# A nanobody against an IrrE N-terminal-like domain

The target is an IrrE N-terminal-like domain-containing protein from Planococcaceae, and the sequence here may be just one domain of it. The site is mostly helical, mixing aromatic and aliphatic side chains with a few charges. All structures and outcomes here are computed, and none has been tested experimentally.

Target: MTRTYNNIEEYITQFLSRLGIYYPHQLNAEDIASRLGLGIYYLPFESMFIDGNFFIDIRKNDAEQWEDFGHELCHALWHAGDQAIIPISMRDYQEWKADNFAQHLCIPTFMLDRLEMPNTDKRAIWLIVETFGVTWEFAEKRLRQYMQNLMYR

Starting nanobody: QVQLQESGGGLVQAGGSLRLSCAVSGSLFSLSFLDWYRQAPGKQRELVASLLGARITIYADSVKGRFTITRDNAKNTVYLQMNSLKPEDTAVYYCHADDYGDFFSDDPEEYWGQGTQVTVSS

In silico complex, binder last:
């Protein structure tokens, strides 16, 4: 059965393919930043992307830092340099896009498709947490999106 | 709706340079990936260079340091500057684009140019 991915799912698949990333163990911020030719630094302030460099909040735990990287990568790809001059409603949309991008980058659909998913939500969420190194709430949100997208196919 | 037209190919001596152009009908700004591929005789088409988002670029290992992908939004044109050309670079070069719109569109679009021949003589 061939499944049709939505646009973010296909974008992430194609993006990661261009980086040679196909498996969960390849998903980490330092390796991705390196493959993109971008710097990454861990410092005690809110995560941001500026001038070719990721600054990731060192005060957060590893899972949260990984999720922050996914969020900032969206800004690096699509929002470079001009956020201060856009309307507030557009900033909210861009932040929503970055959060959605992080969900799909940190937990790619084509990698989820390869998992043998447990029957119950709690076991499935736990598997996603262990496999992708994300927080429980992040995994839960992604699982709901994933299951909804499967039903609409 | 989007059409891609390559130009700038030709015959060049090893060590020489060429600049390929890809004219884009429609908005270059809205496209998600802008790429150059190439296909040598008897080989599979391979990615040469990619523009990811606004200004992040990646290159195949075989062309790093020699090729540069750029874009000119005012002219709706993508370029591939090819320096220090080698006979191994001989191929048909294709401009390629993907449009994923915002993340909610169900119909992503893929566009290919017709290709331009680059021949590098010894």
């Amino acid at each position: 059965m061939t499944r049709t991915y939505n646009n973010i799912e296909e974008y992430i698949t194609q993006f990661l393919s261009r980086l040679g990333i196909y498996y969960p163990h390849q998903l980490n911020a330092e390796d991705i930043a390196s493959r993109l030719g971008l710097g990454i630094y861990y410092l005690p302030f809110e995560s941001m992307f500026i001038d070719g460099n990721f600054f990731i909040d060192i005060r957060k735990n590893d899972a949260e830092q990984w999720e922050d990287f996914g969020h900032e990568l969206c800004h690096a790809l699509w929002h470079a340099g001009d956020q201060a001059i856009i309307p507030i409603s557009m900033r909210d949309y861009q932040e929503w896009k970055a959060d959605n991008f992080a969900q799909h980058l940190c937990i790619p659909t084509f990698m989820l498709d390869r998992l043998e998913m447990p029957n119950t939500d709690k076991r499935a969420i736990w598997l996603i947490v262990e496999t992708f190194g994300v927080t429980w709430e992040f995994a839960e949100k992604r699982l709901r999106q994933y299951m909804q997208n499967l039903m609409y196919r | 709706q989007v059409q891609l037209q390559e130009s700038g190919g030709g015959l060049v001596q090893a060590g020489g340079s060429l600049r390929l152009s890809c004219a884009v009908s429609g908005s270059l700004f809205s496209l998600s990936f802008l790429d150059w591929y190439r296909q040598a005789p008897g080989k599979q088409r391979e990615l040469v260079a990619s523009l990811l988002g606004a200004r992040i670029t990646i290159y195949a290992d075989s062309v790093k340091g020699r090729f540069t992908i750029t874009r000119d939004n005012a002219k709706n044109t993508v370029y591939l500057q090819m320096n220090s050309l080698k006979p191994e670079d001989t191929a048909v070069y294709y401009c390629h684009a993907d449009d994923y719109g915002d993340f909610f569109s169900d119909d992503p679009e893929e566009y290919w140019g017709q290709g331009t021949q680059v021949t590098v003589s010894s």

Numbering runs sequentially along each chain, without an antibody scheme. At the start, the nanobody's CDR1 meets target Y11, Q14, F15 and R18, its CDR2 reaches across to L36 and L77, and its CDR3 lies along N7, I8 and W96. Edited residues are always the binder's, and the residues they touch are the target's.

## Step 1: R55->G/I58->G

In CDR2, R55 grazes A80, while I58 rests against R18, L19 and L36. With both cut back, the design is predicted to bind much more weakly than the start. Neither glycine holds a steady contact, and although binder L52 picks up R18, losing the isoleucine's hydrophobic cover probably costs more.

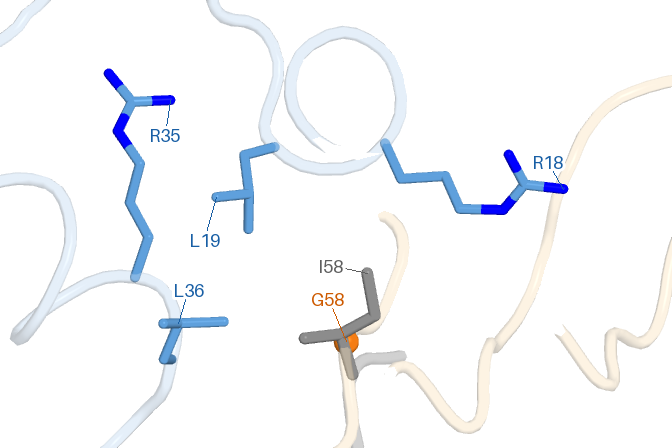
I58->G beside target R18, L19, R35 and L36, with the old side chain gray, the new one orange and the target's residues blue. These views use one predicted model apiece and draw its polar contacts as dashes; the text follows the consensus of the predictions, so the two can differ.

## Step 2: D98->E/P108->A

In CDR3, D98 forms a salt bridge with R18, and P108 brushes N7. The pair comes out ahead in the prediction and becomes the running best. E98 keeps the bridge and A108 remains peripheral; binder L47 gains R18, while F103 loses K97. Glutamate may reach the arginine more comfortably, or removing proline may relax the loop.

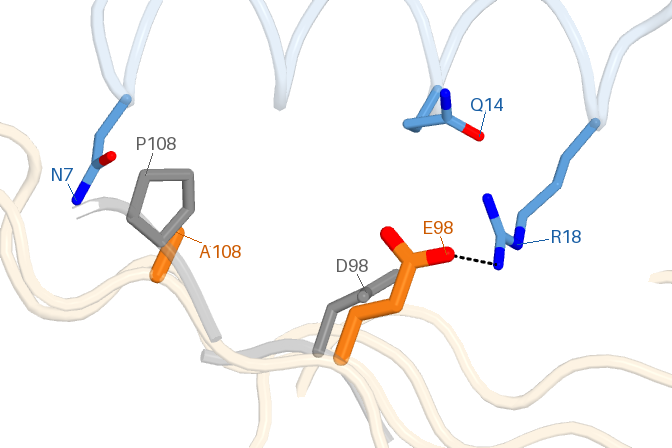
D98->E/P108->A with target N7, Q14 and R18.

## Step 3: Y100->D/F104->L/D107->Y

Y100 makes a backbone hydrogen bond to N7 and lies against N7, E10 and Y11. F104 covers W96 and K97, and D107 skims N7. This variant is expected to be a much weaker binder. All three replacements make only glancing contacts. Losing the tyrosine ring and putting an acid near E10 is a likely cause, though position 104 also loses packing.

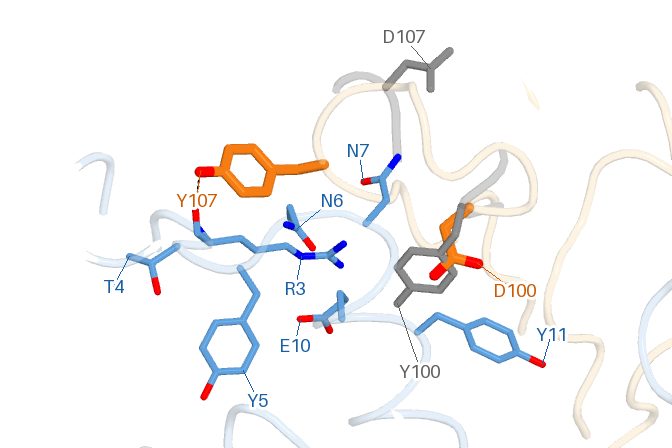
Y100->D/D107->Y near target N7, E10 and Y11.

## Step 4: F103->L/F104->M/S105->G

F103 sits against I8, Y11 and F101, F104 against W96 and K97, and S105 makes a backbone hydrogen bond to N7. The edited design is predicted to bind more tightly and is carried forward.

L103 keeps the old partners, adds W78 and bonds backbone to backbone with I8. G105 bonds likewise with N7, and M104 retains W96. Nearby, binder D102 gains a backbone hydrogen bond to K97, D107 gains one to N7, and D106 reaches N6. Smaller, more flexible residues seem to let the whole loop settle closer.

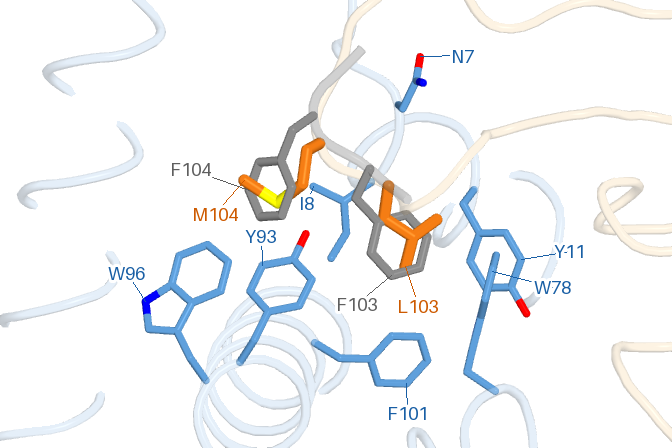
F103->L/F104->M among target I8, Y11, W78, W96 and F101.

## Step 5: F33->V/D35->W/S50->R

F33 in CDR1 spans Y11, Q14, F15 and R18. Its neighbour D35 forms a salt bridge with R18, which S50 in CDR2 also hydrogen-bonds. The prediction puts this combination far behind the running best. V33 hardly reaches Y11, W35 leans on R18 without neutralizing it, and R50 sets a positive charge beside it. Lost packing and repulsion probably compound each other.

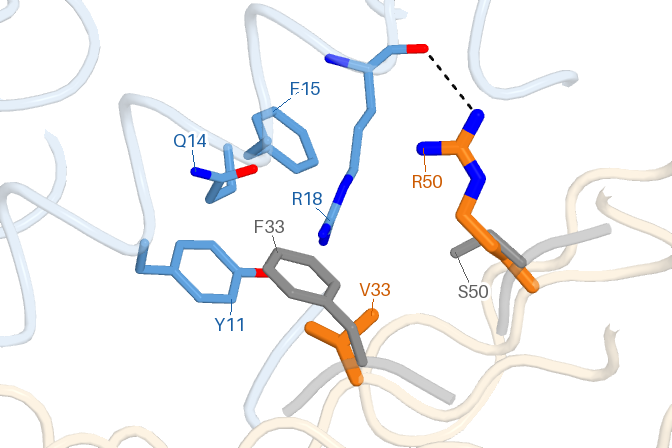
F33->V/S50->R facing target Y11, Q14, F15 and R18.

## Step 6: F33->H/D35->K/L103->M

The same ring and salt bridge are changed, along with L103 and its contacts to I8, Y11, W78 and F101. Predicted binding is much weaker, and the complex has no reliable arrangement from which to read contacts. Lysine facing R18 is a reasonable suspect on chemical grounds.

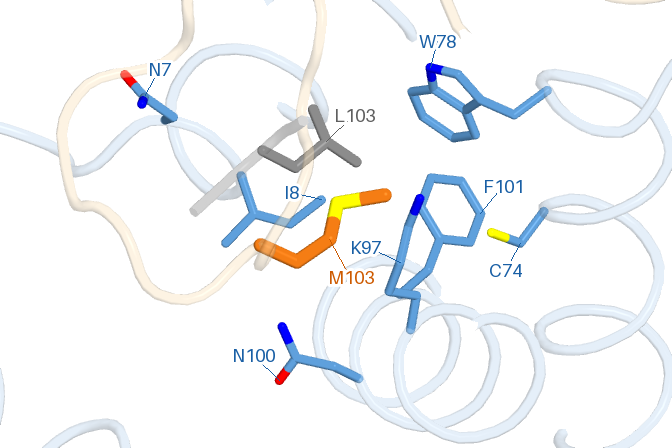
L103->M near target I8, W78 and F101.

## Step 7: F33->R/L52->I/G105->A

F33 and L52 both touch F15, while G105 bonds to the N7 backbone. The result is expected to be a far weaker binder. Its placement is too uncertain to interpret, though arginine would bring positive charge to a largely aromatic patch beside R18.

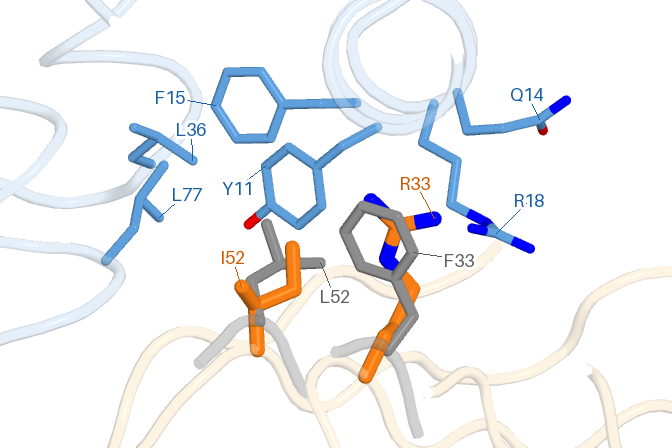
F33->R/L52->I near target Y11, F15 and R18.

## Step 8: F33->D/L52->I

The two residues on F15 change again, this time with acid at position 33. The design comes out far behind in the prediction. I52 still touches F15, but D33 trades the ring's broad coverage for a hydrogen bond to Y11. Binder E98 loses its R18 bridge and ends up near the like-charged target E10, suggesting that the ring helps position its neighbours.

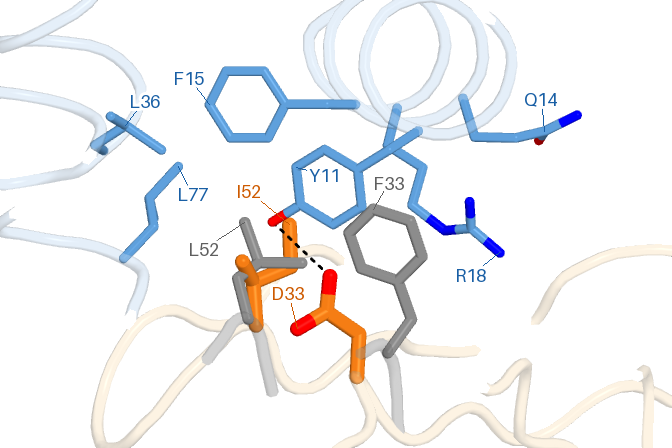
F33->D/L52->I with target Y11, Q14, F15 and R18.

## Step 9: G53->S/A54->P

In the CDR2 turn, G53 grazes L77, and A54 grazes L77 and A80. This pair is expected to make a stronger binder and becomes the running best. S53 now rests on L77, although P54 has no steady contact and binder S50 loses its bond to R18. Proline in place of alanine, together with the loss of glycine, may stiffen the turn in a useful shape.

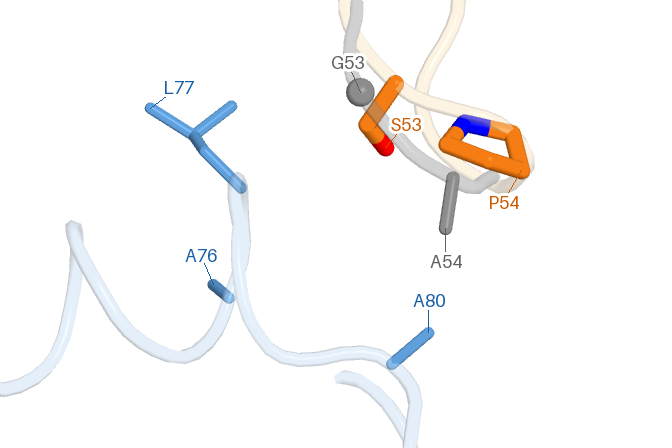
G53->S/A54->P beside target A76, L77 and A80.

## Step 10: I56->D/Y100->W/L103->F

I56 in CDR2 lies against L36 and A76, Y100 against N7, E10 and Y11, and L103 in the hydrophobic patch by I8. The variant is predicted to bind much more weakly, with no dependable docking. Phenylalanine was accommodated at 103 earlier, so charge in place of I56 seems the likelier problem.

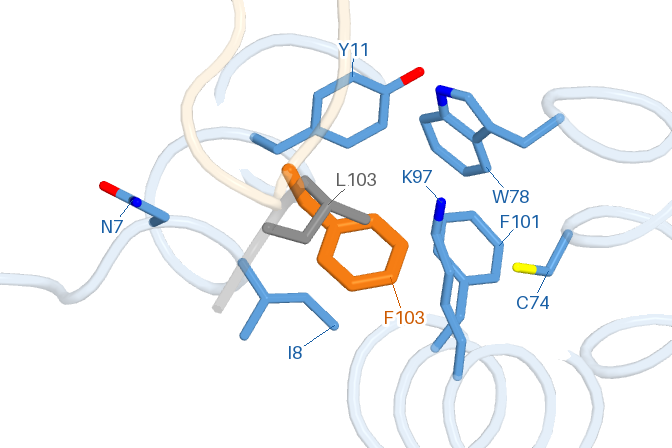
L103->F near target I8, Y11, W78 and F101.

## Step 11: L52->Q/R55->A/G105->Q

In the running best, L52 touches F15 and R18, R55 rests on A80, and G105 bonds to the N7 backbone. These edits come out behind in the prediction. Q105 keeps the backbone bond, but Q52 holds only F15 and A55 loses hold of the target, so thinner CDR2 packing may be responsible.

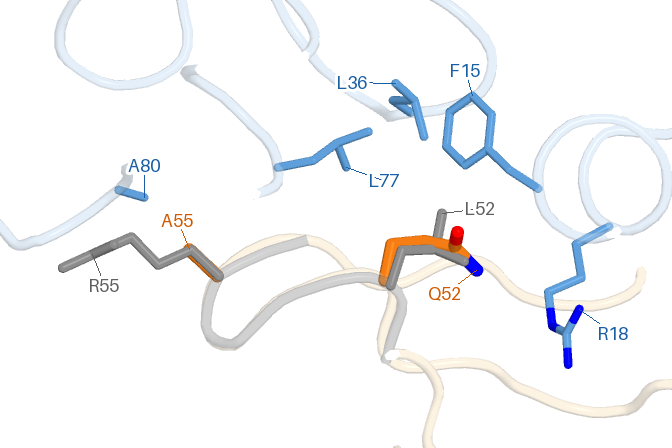
L52->Q/R55->A with target F15, R18 and A80.

## Step 12: S32->A/G105->E

S32 in CDR1 touches W78, and G105 again supplies its bond to N7. A weaker binder is expected from this pair. E105 preserves the bond, while A32 gives up W78 and binder L31 takes it over. Binder L103 also loses target F101, perhaps because CDR3 shifts slightly.

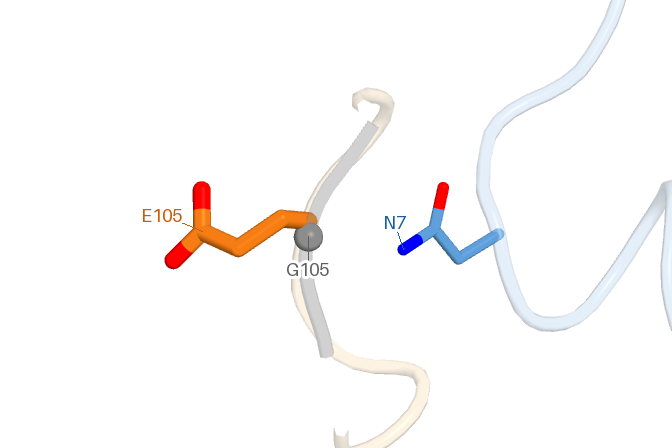
G105->E beside target N7.

## Step 13: S32->I/D35->L/S53->M

S32 contacts W78, D35 pairs with R18, and S53 rests on L77. With all three made hydrophobic, the design falls far behind in the prediction. I32 has no steady partner, M53 only brushes A76 and L77, and L35 touches R18 without a salt bridge. Binder Y37 gains a hydrogen bond to R18, but F33 and I58 lose contact with it. The missing acid probably unsettles this cluster.

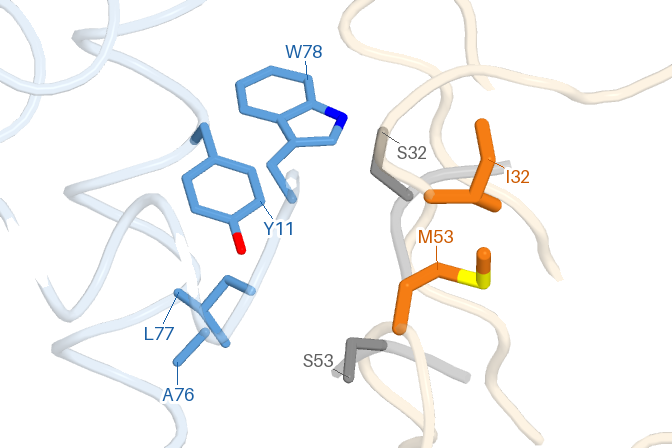
S32->I/S53->M near target Y11, A76, L77 and W78.

## Step 14: S53->N/G101->W

S53 lies on L77, while binder G101 in CDR3 skims N7 and W78. The design is predicted to bind more weakly. N53 hydrogen-bonds to the backbone of A76 and L77, binder S50 regains R18, and D102 swaps K97 for N7, while W101 merely grazes W78. These contacts do not readily explain the decline.

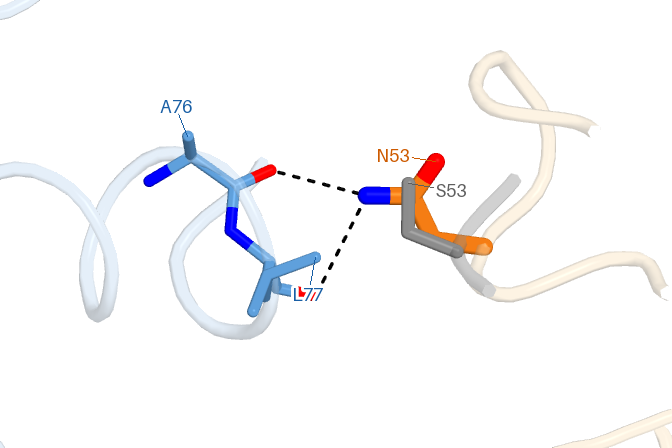
S53->N beside target A76 and L77.

## Step 15: D35->F/S53->D/D106->Y

D35 bridges to R18, S53 touches L77, and D106 in CDR3 touches N6. This variant is expected to be a much weaker binder and cannot be placed reliably. Removing the acid from R18 and adding one beside L77 could both contribute.

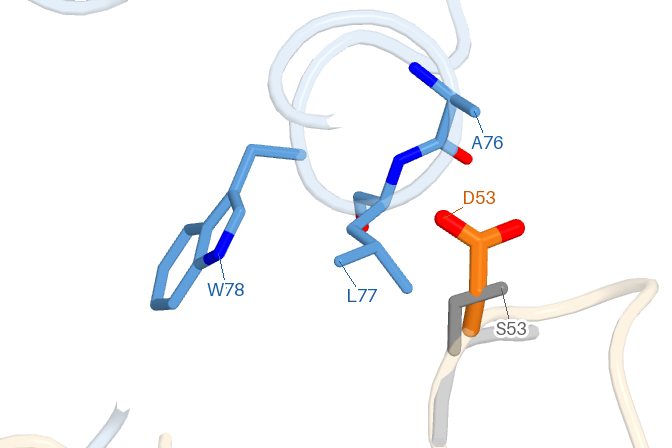
S53->D, laid onto the earlier design's pose, near target A76, L77 and W78.

## Step 16: Y100->W/A108->N

Y100 lies against N7, E10 and Y11, and both it and A108 now make backbone hydrogen bonds to N7. The pair comes out behind in the prediction. N108 keeps its bond, but W100 leaves N7 to lie on E10, Y11 and Q14. Binder D102 loses K97 and L103 loses target F101, so the larger ring may displace the loop.

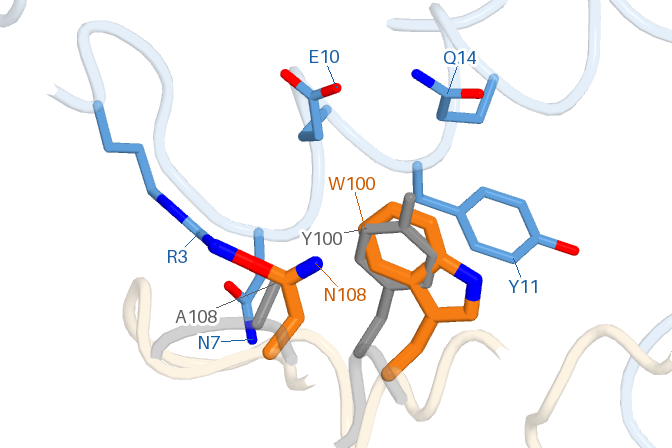
Y100->W/A108->N with target N7, E10, Y11 and Q14.

## What the target wants

The best design overall comes from step 9 and carries G53->S/A54->P/D98->E/F103->L/F104->M/S105->G/P108->A. It is predicted to bind much more tightly than the start, with a confidently modelled interface.

Final nanobody: QVQLQESGGGLVQAGGSLRLSCAVSGSLFSLSFLDWYRQAPGKQRELVASLLSPRITIYADSVKGRFTITRDNAKNTVYLQMNSLKPEDTAVYYCHAEDYGDLMGDDAEEYWGQGTQVTVSS

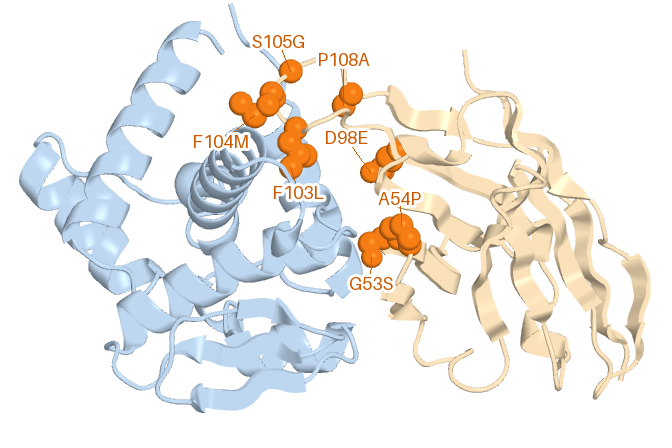
The final complex, target pale blue and binder pale orange, with side chains that differ from the start as orange spheres.

Edits always came in groups, so preferences at single positions are inferences. The predictions favor surrounding target R18 with acids, binder D35 and E98, and with hydrophobic support from L47, L52 and I58. They favor phenylalanine at binder position 33, spanning target Y11 to R18. In CDR2 they favor an aliphatic side chain at 56 against target L36 and A76, and a compact serine-proline turn beside target L77.

In CDR3, they favor tyrosine at 100, leucine at 103 against target I8, Y11, W78 and F101, methionine at 104 on target W96, and glycine at 105, with the loop's backbone bonded to target N7 and I8. The changes to avoid are removing D35 or F33, putting positive charge near target R18, stripping or charging CDR2's hydrophobic residues, and enlarging binder positions 53, 100 or 105 beyond these choices.